# Designing a nanobody against a Microvirga transcriptional regulator

The target is a helix-turn-helix transcriptional regulator from Microvirga, possibly just one domain of it.

Target sequence: MMLTHQKLWQAIDTVAENCSLTASGLARKCGLDATTFNASKRISPDGRERWPSTETLSKVLEVAGMDLVAFGELVNSLPENPKPQPQKRRREIVQEAAKA

Starting nanobody: QVQLQESGGGLVQAGGSLRLSCAVSGITLSTANLYWYRQAPGKQRELVAIILKNGLVRYADSAKGRFTISRDNTKNTVYLQMDNLKPEDTAVYYCNAFTRSGNYWGQGTQVTVSS

Predicted complex (target, then binder):
Amino acid sequence: MMLTHQKLWQAIDTVAENCSLTASGLARKCGLDATTFNASKRISPDGRERWPSTETLSKVLEVAGMDLVAFGELVNSLPENPKPQPQKRRREIVQEAAKA
Amino acid sequence: QVQLQESGGGLVQAGGSLRLSCAVSGITLSTANLYWYRQAPGKQRELVAIILKNGLVRYADSAKGRFTISRDNTKNTVYLQMDNLKPEDTAVYYCNAFTRSGNYWGQGTQVTVSS
Repeated sequence: MMLTHQKLWQAIDTVAENCSLTASGLARKCGLDATTFNASKRISPDGRERWPSTETLSKVLEVAGMDLVAFGELVNSLPENPKPQPQKRRREIVQEAAKA
Repeated sequence: QVQLQESGGGLVQAGGSLRLSCAVSGITLSTANLYWYRQAPGKQRELVAIILKNGLVRYADSAKGRFTISRDNTKNTVYLQMDNLKPEDTAVYYCNAFTRSGNYWGQGTQVTVSS
């Protein structure tokens, strides 16, 4: 199974969800700007895919308590063609900001 | 329908032991990665232990040397043996299965460790 832009970001979202964190919460736990994992940062306006750096991924895995074997198996468990929920992501961000 | 049901929680004195069970239905354990998470009041939910579908196990630092994750594929059940329990282990413990069909959670079982 090949790692894709979609699968990598889905895996990061799953890590956040499983830790009871928003995307911004995970970014802060990684010591990063709170917007680092926002959906708007994942594809540039001209359609180019934006991948997290390997350093950023390392921080995500440390917060999750996962090594590469565990993370690879998480990625391999993702749906082949997941249905993105951009409305849900935007609502989650707005709801989290309202609570904070 | 995937269902996870935790059991085995309760009140125990520090230094004691508990064995948690996660009965799984709707999927076969050999096809799923299974996780134990816990959440104490006011804290984020944290990973405790993983058993991967290939049988490989992983532990959080707080669990190493005290907790053991295992599974029984014939009973479709995952276990967390918790030894030398400490008050800081007090939490609701959750079983989680992440699969190609979805991300499934049990309802949790309370573990309370008195000093």

The site spans the target's helical residues Thr14, Glu17, Asn18 and Ala70 through Ser77, with nearby loop residues such as Ser20 and Asp67. Numbering is sequential along each chain, and replacements are always in the binder. All structures and binding effects here come from prediction, not measurement. Each trial alters the running best, initially the starting nanobody, and is compared with it.

## Leu52→Gln/Phe98→Trp

Q: Does Leu52→Gln/Phe98→Trp make this nanobody a weaker binder?

A: Yes, much weaker by prediction. In CDR2, Leu52 rests against target Glu73, while CDR3's Phe98 meets target Thr14, Leu74, Ser77 and Leu78. The variant has no reliable pose. Glutamine's polarity or tryptophan's bulk could be responsible.

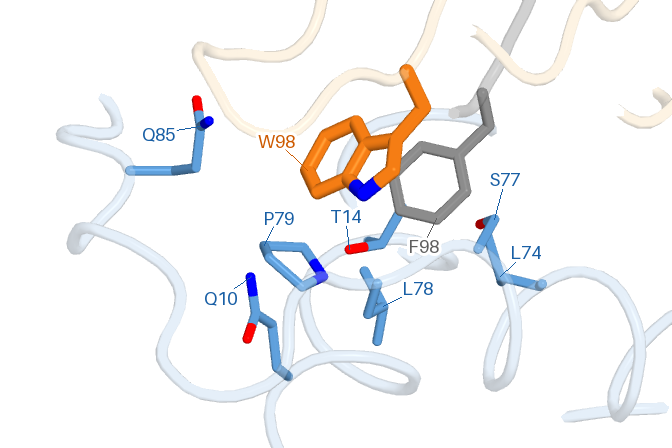
Phe98→Trp near target Thr14, Leu74 and Leu78, with the old side chain gray, the new one orange and target residues blue. In every panel, a dashed line is a polar contact in that particular model; the discussion ignores those that don't recur across predictions.

## Tyr35→Trp/Asn54→Met

Q: Should we consider Tyr35→Trp/Asn54→Met a downgrade from the running best?

A: Yes, a predicted downgrade. CDR1's Tyr35 grazes target Leu74, and CDR2's Asn54 has no lasting contact. The variant's placement is uncertain, perhaps because the larger ring lacks room.

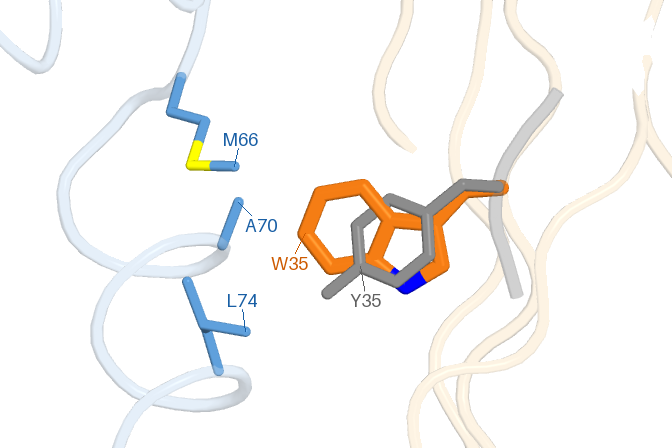
Tyr35→Trp near target Met66, Ala70 and Leu74.

## Ile50→Val/Phe98→Val

Q: What's the binding verdict on Ile50→Val/Phe98→Val?

A: Favorable: much stronger predicted binding, making this the running best. CDR2 position 50 only brushes target Ala70 either way. Val98 keeps target Thr14 and Leu74, gives up Leu78, and hydrogen-bonds to Ser77 through its backbone.

In the framework, Leu47 now meets target Met66, while Gln39 and the Arg45 backbone bond to target Ser20 in place of Arg45's side chain. Binder Arg100 loses its salt bridge to target Glu80. Compact valine may let the framework settle closer, though neither replacement is tested alone.

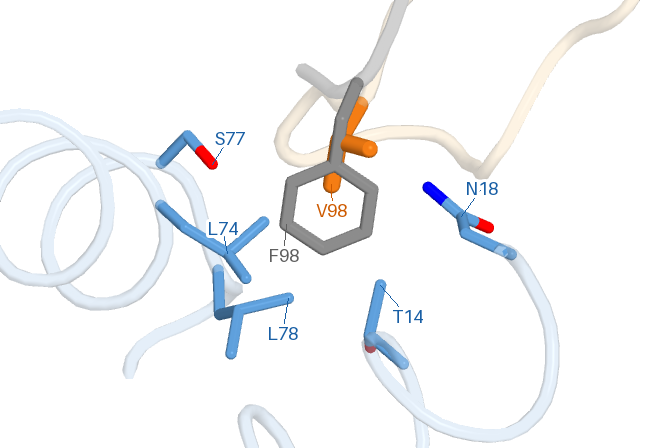
Phe98→Val near target Thr14, Leu74 and Ser77.

## Val98→Lys/Arg100→Ser

Q: If the Val98→Lys/Arg100→Ser variant were made, would it lose grip on the target?

A: Yes, its modelled grip loosens greatly, and no dependable pose emerges. Lysine brings a charge where valine touches target Thr14 and Leu74, which is probably costly. Serine could in principle keep the backbone bond from CDR3's Arg100 to target Ser77.

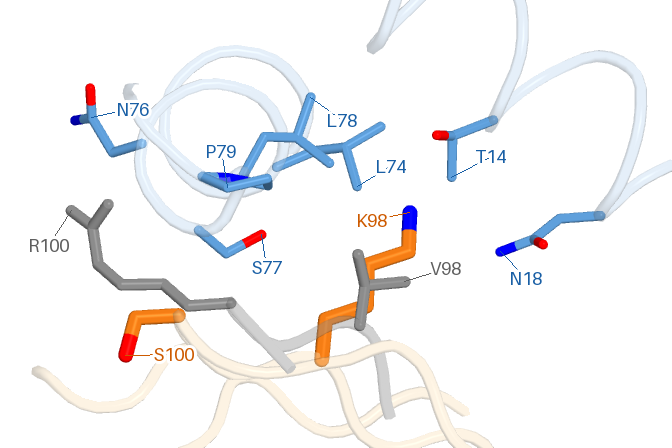
Val98→Lys/Arg100→Ser laid onto the earlier pose, near target Thr14, Leu74 and Ser77.

## Ala32→Ser/Val98→Lys

Q: With Ala32→Ser/Val98→Lys, would the complex be more or less stable?

A: Far less stable, the prediction says, with no settled arrangement. CDR1's Ala32 has no regular contact to lose, so suspicion again falls on lysine beside hydrophobic target Leu74.

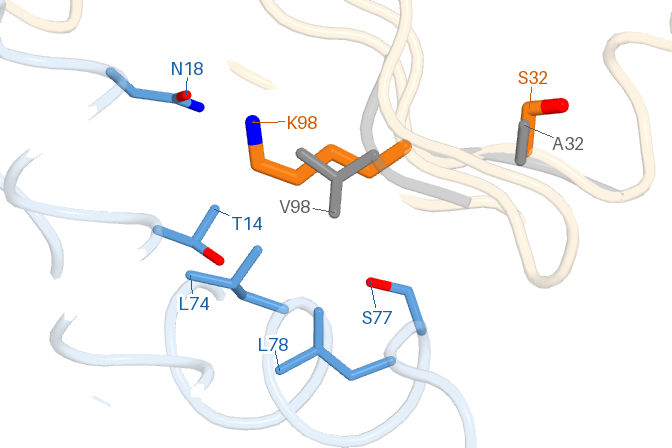
Ala32→Ser/Val98→Lys laid onto the earlier pose, near target Thr14 and Leu74.

## Val98→Arg/Arg100→Ser

Q: Does Val98→Arg/Arg100→Ser weaken binding?

A: Yes, sharply, as modelled. The variant cannot be placed reliably. Like lysine, arginine is long and charged, and seems a poor substitute for valine against target Thr14 and Leu74, although Ser100 may contribute.

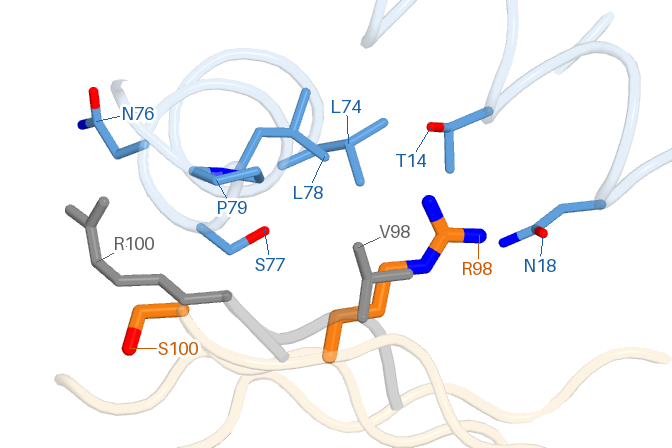
Val98→Arg/Arg100→Ser laid onto the earlier pose, near target Thr14, Leu74 and Ser77.

## Tyr35→Phe/Arg58→Leu

Q: We would like to know whether Tyr35→Phe/Arg58→Leu is a step down from the running best.

A: It is, a large predicted step down, leaving the pose unresolved. CDR2's Arg58 lies against target Val69 and forms a salt bridge with Asp67, which leucine cannot do. Phe35 also removes the hydroxyl from a ring skimming target Met66, Ala70 and Leu74.

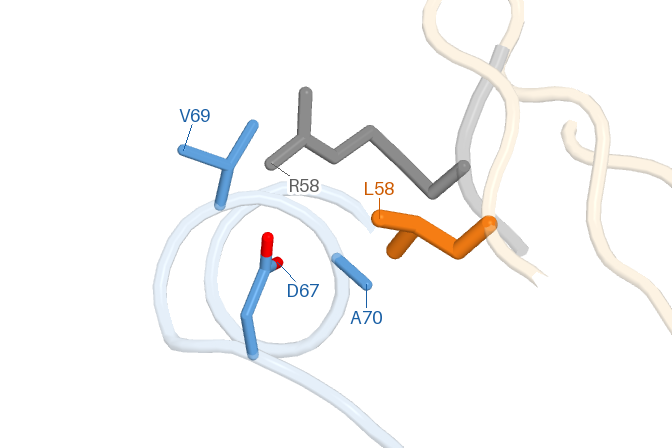
Arg58→Leu near target Asp67, Val69 and Ala70.

## Arg100→Lys/Asn103→Tyr

Q: What's the verdict on Arg100→Lys/Asn103→Tyr?

A: Unfavorable: much weaker computed binding, with no trustworthy pose. Lysine preserves the charge at 100. Tyrosine is the more drastic change, and may be too large to reproduce the hydrogen bonds from CDR3's Asn103 to target Glu17 and Asn18.

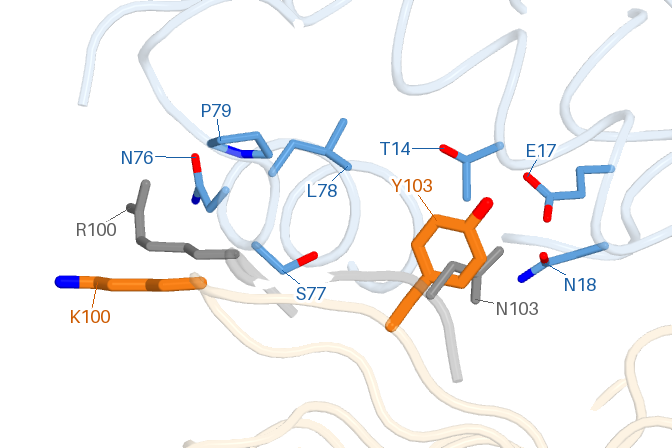
Arg100→Lys/Asn103→Tyr laid onto the earlier pose, near target Glu17, Asn18 and Ser77.

## Tyr35→Val/Val98→Trp

Q: Would Tyr35→Val/Val98→Trp loosen the binder's grip?

A: Yes, its predicted grip is far looser. Val35 loses tyrosine's light contacts. Trp98 reaches target Met66 and Leu74 but lacks valine's contacts with Thr14 and Ser77. Binder Gln44 gains a bond to the target's Val63 backbone, while Asn33 and Asn103 lose theirs to target Glu73 and Glu17. The bulky ring may be shifting the binder.

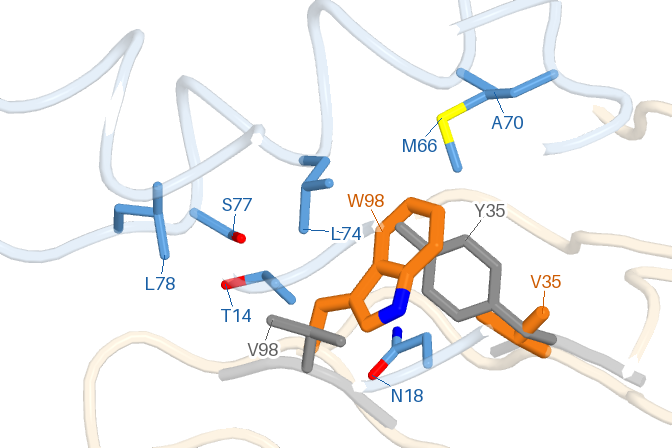
Tyr35→Val/Val98→Trp near target Thr14, Met66 and Leu74.

## Arg58→Val/Arg100→Ser

Q: If Arg58→Val/Arg100→Ser went in, would the complex be more or less stable?

A: Much less stable by prediction, and its geometry is unclear. Valine cannot pair with target Asp67, which again suggests that the salt bridge matters, though Ser100 could share the blame.

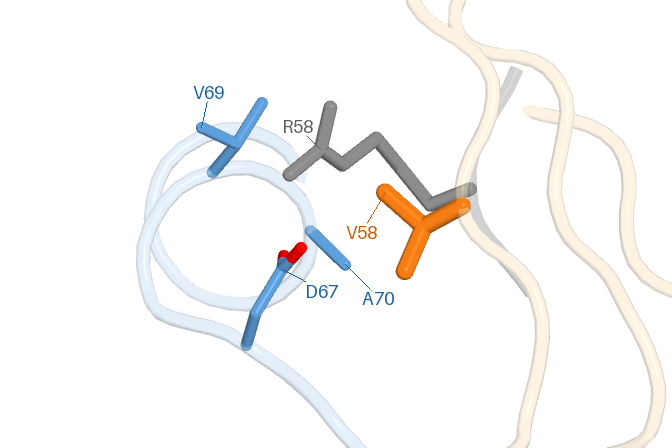
Arg58→Val laid onto the earlier pose, near target Asp67 and Val69.

## Asn33→Gln/Val98→Ala

Q: Does Asn33→Gln/Val98→Ala make a weaker binder?

A: Yes, a far weaker one is expected, with no convincing pose. Glutamine lengthens the CDR1 side chain that bonds to the target's Glu73 backbone. Alanine may be too small to cover target Thr14 and Leu74.

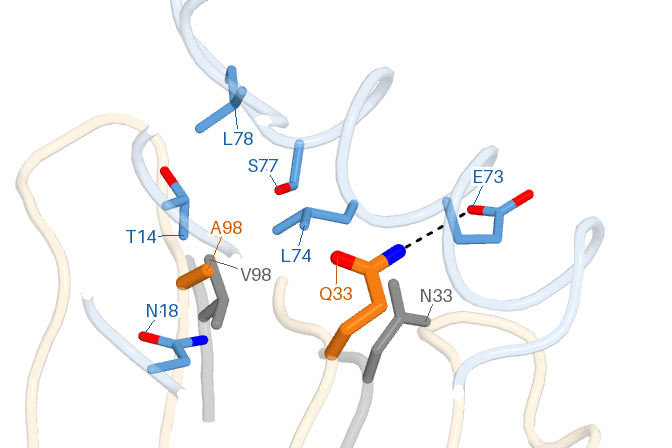
Asn33→Gln/Val98→Ala near target Thr14, Glu73 and Leu74.

## Val57→Thr/Arg100→Asn

Q: Should Val57→Thr/Arg100→Asn count as a downgrade?

A: No, it is a predicted upgrade and becomes the running best. CDR2 position 57 makes no steady contact before or after. Asn100 retains the backbone-to-backbone bond with target Ser77 and adds packing on Pro79. The shorter side chain may suit this loop, but threonine could help indirectly.

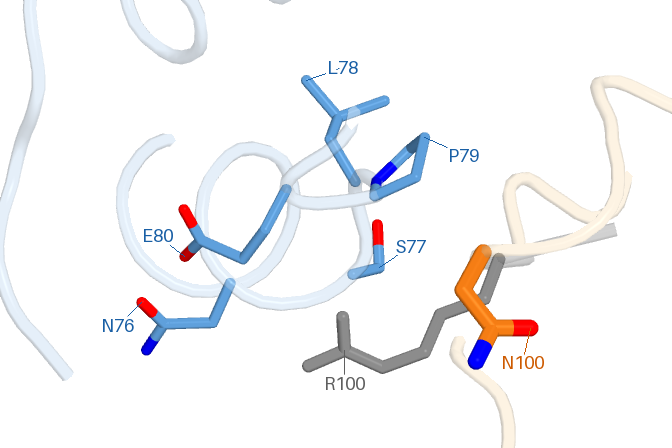
Arg100→Asn near target Ser77, Pro79 and Glu80.

## Tyr35→Ile/Val98→Leu

Q: What's the binding verdict on Tyr35→Ile/Val98→Leu?

A: Unfavorable: predicted binding falls steeply. Ile35 no longer brushes the target, and Leu98 keeps target Leu74 but loses Thr14 and Ser77. Framework Tyr37 gains a bond to target Asn18, while Gln39 and Arg45 release target Ser20. Hydrophobicity alone seems insufficient, so shape probably matters.

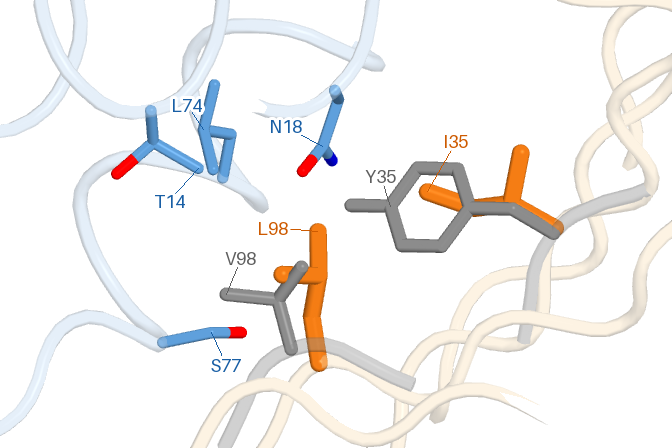
Tyr35→Ile/Val98→Leu with the old binder laid onto the new pose, near target Thr14, Leu74 and Ser77.

## Leu52→Ile/Asn96→Gln

Q: Would the Leu52→Ile/Asn96→Gln variant lose grip?

A: Yes, much of its modelled grip goes, along with any clear pose. Isoleucine moves the branch point of the side chain touching target Glu73. Glutamine may overshoot the hydrogen bond from CDR3's Asn96 to target Asn18.

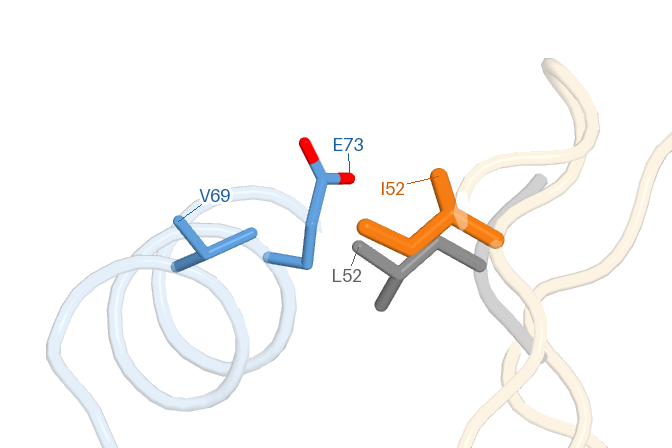
Leu52→Ile near target Val69 and Glu73.

## Asn33→Gln/Thr99→Lys

Q: Would Asn33→Gln/Thr99→Lys leave the complex more or less stable?

A: Far less stable, as computed. Gln33 touches target Glu73 without asparagine's bond to its backbone. In CDR3, Lys99 grazes target Ser77 but, unlike threonine, not Pro79. Binder Tyr37 and Ser101 gain contacts with target Asn18 and Pro79, yet the bonds to target Ser20 vanish and Val98 leaves target Thr14. The longer side chains may unseat the binder.

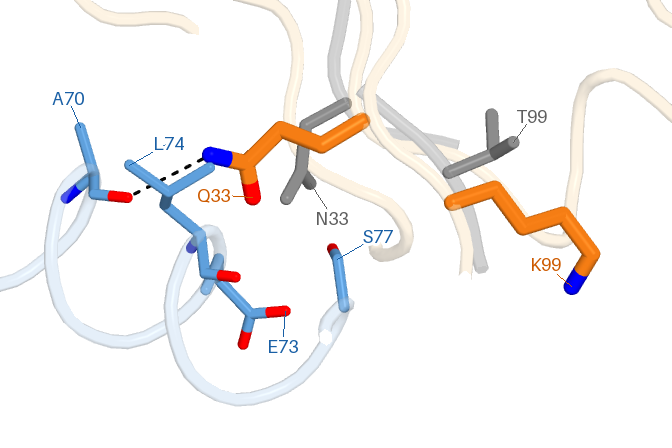
Asn33→Gln/Thr99→Lys near target Glu73, Leu74 and Ser77.

## Val98→Tyr/Thr99→His

Q: Does Val98→Tyr/Thr99→His weaken the binder?

A: Yes, severely by prediction, and no credible pose is found. Rings replace compact side chains beside target Leu74 and Ser77, plausibly crowding CDR3.

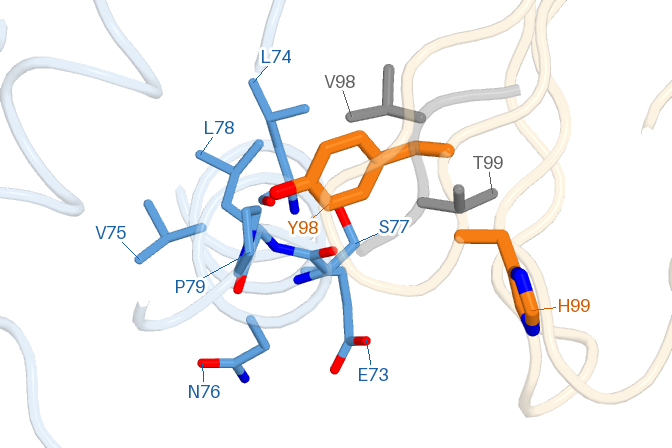
Val98→Tyr/Thr99→His laid onto the earlier pose, near target Leu74, Ser77 and Pro79.

## Val50→Ile/Leu52→Phe

Q: We would like to know whether Val50→Ile/Leu52→Phe is a downgrade.

A: No, it is a computed upgrade and the new running best. The restored Ile50 skims target Ala70 just as valine does. Where leucine meets only target Glu73, Phe52 also covers Val69 and Ala70. Binder Asn33 bonds to target Glu73's side chain, and Tyr37 bonds to target Asn18. The ring's broader nonpolar contact is a likely explanation, though it is not isolated.

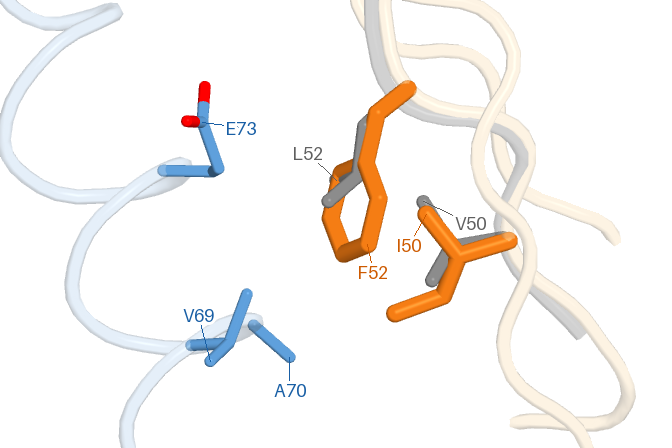
Val50→Ile/Leu52→Phe near target Val69, Ala70 and Glu73.

## Phe52→Pro/Thr99→Val

Q: What's the verdict on Phe52→Pro/Thr99→Val?

A: Unfavorable: much weaker predicted binding. Pro52 touches only target Glu73, and Val99 loses the light contact with target Pro79. Bonds from binder Asn33, Gln39 and the Arg45 backbone to target Glu73, Ser20 and Cys19, respectively, disappear, although Arg45's side chain regains Ser20. Proline probably covers too little and may distort CDR2.

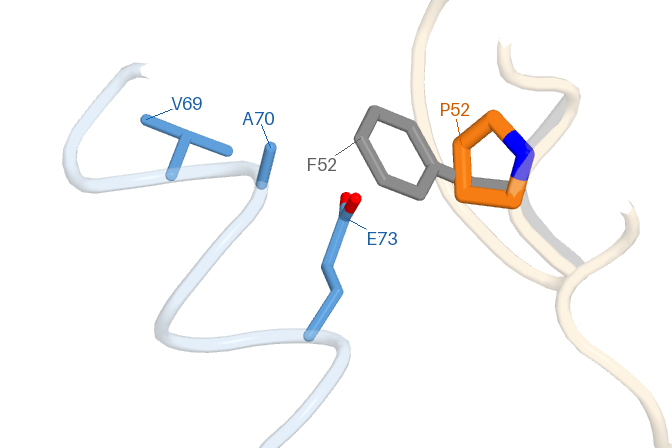
Phe52→Pro near target Val69, Ala70 and Glu73.

## What this target wants

The overall best carries Leu52→Phe/Val57→Thr/Phe98→Val/Arg100→Asn. It has a confidently modelled interface and is predicted to bind far better than the start.

Final sequence: QVQLQESGGGLVQAGGSLRLSCAVSGITLSTANLYWYRQAPGKQRELVAIIFKNGLTRYADSAKGRFTISRDNTKNTVYLQMDNLKPEDTAVYYCNAVTNSGNYWGQGTQVTVSS

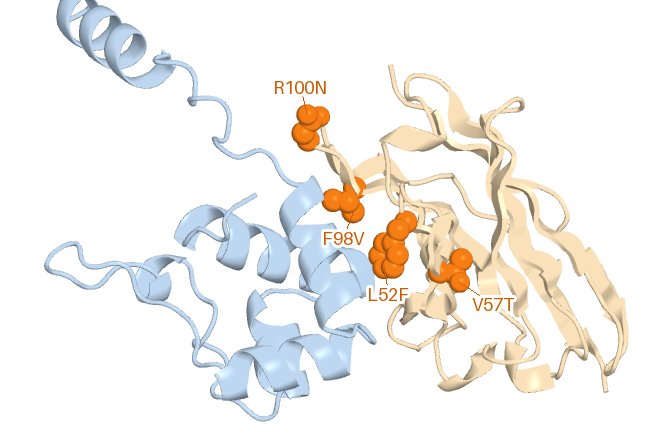
The final complex, with the target pale blue, the binder pale orange and side chains that differ from the start as orange spheres.

Because replacements come in pairs, preferences at single positions are inferences. The predictions favor compact, branched valine at binder position 98 against target Thr14 and Leu74, and an aromatic ring at 52 across target Val69, Ala70 and Glu73. They favor Arg58 opposite target Asp67, and Asn100 beside target Ser77 and Pro79.

Short amides at binder positions 33, 96 and 103 supply hydrogen bonds, while framework Tyr37, Gln39, Arg45 and Trp105 hold the target's Glu17 to Ser20 stretch. The predictions argue against charge, rings, leucine or alanine at 98, and against enlarging those amides, removing Arg58's charge, or replacing Tyr35 or Thr99.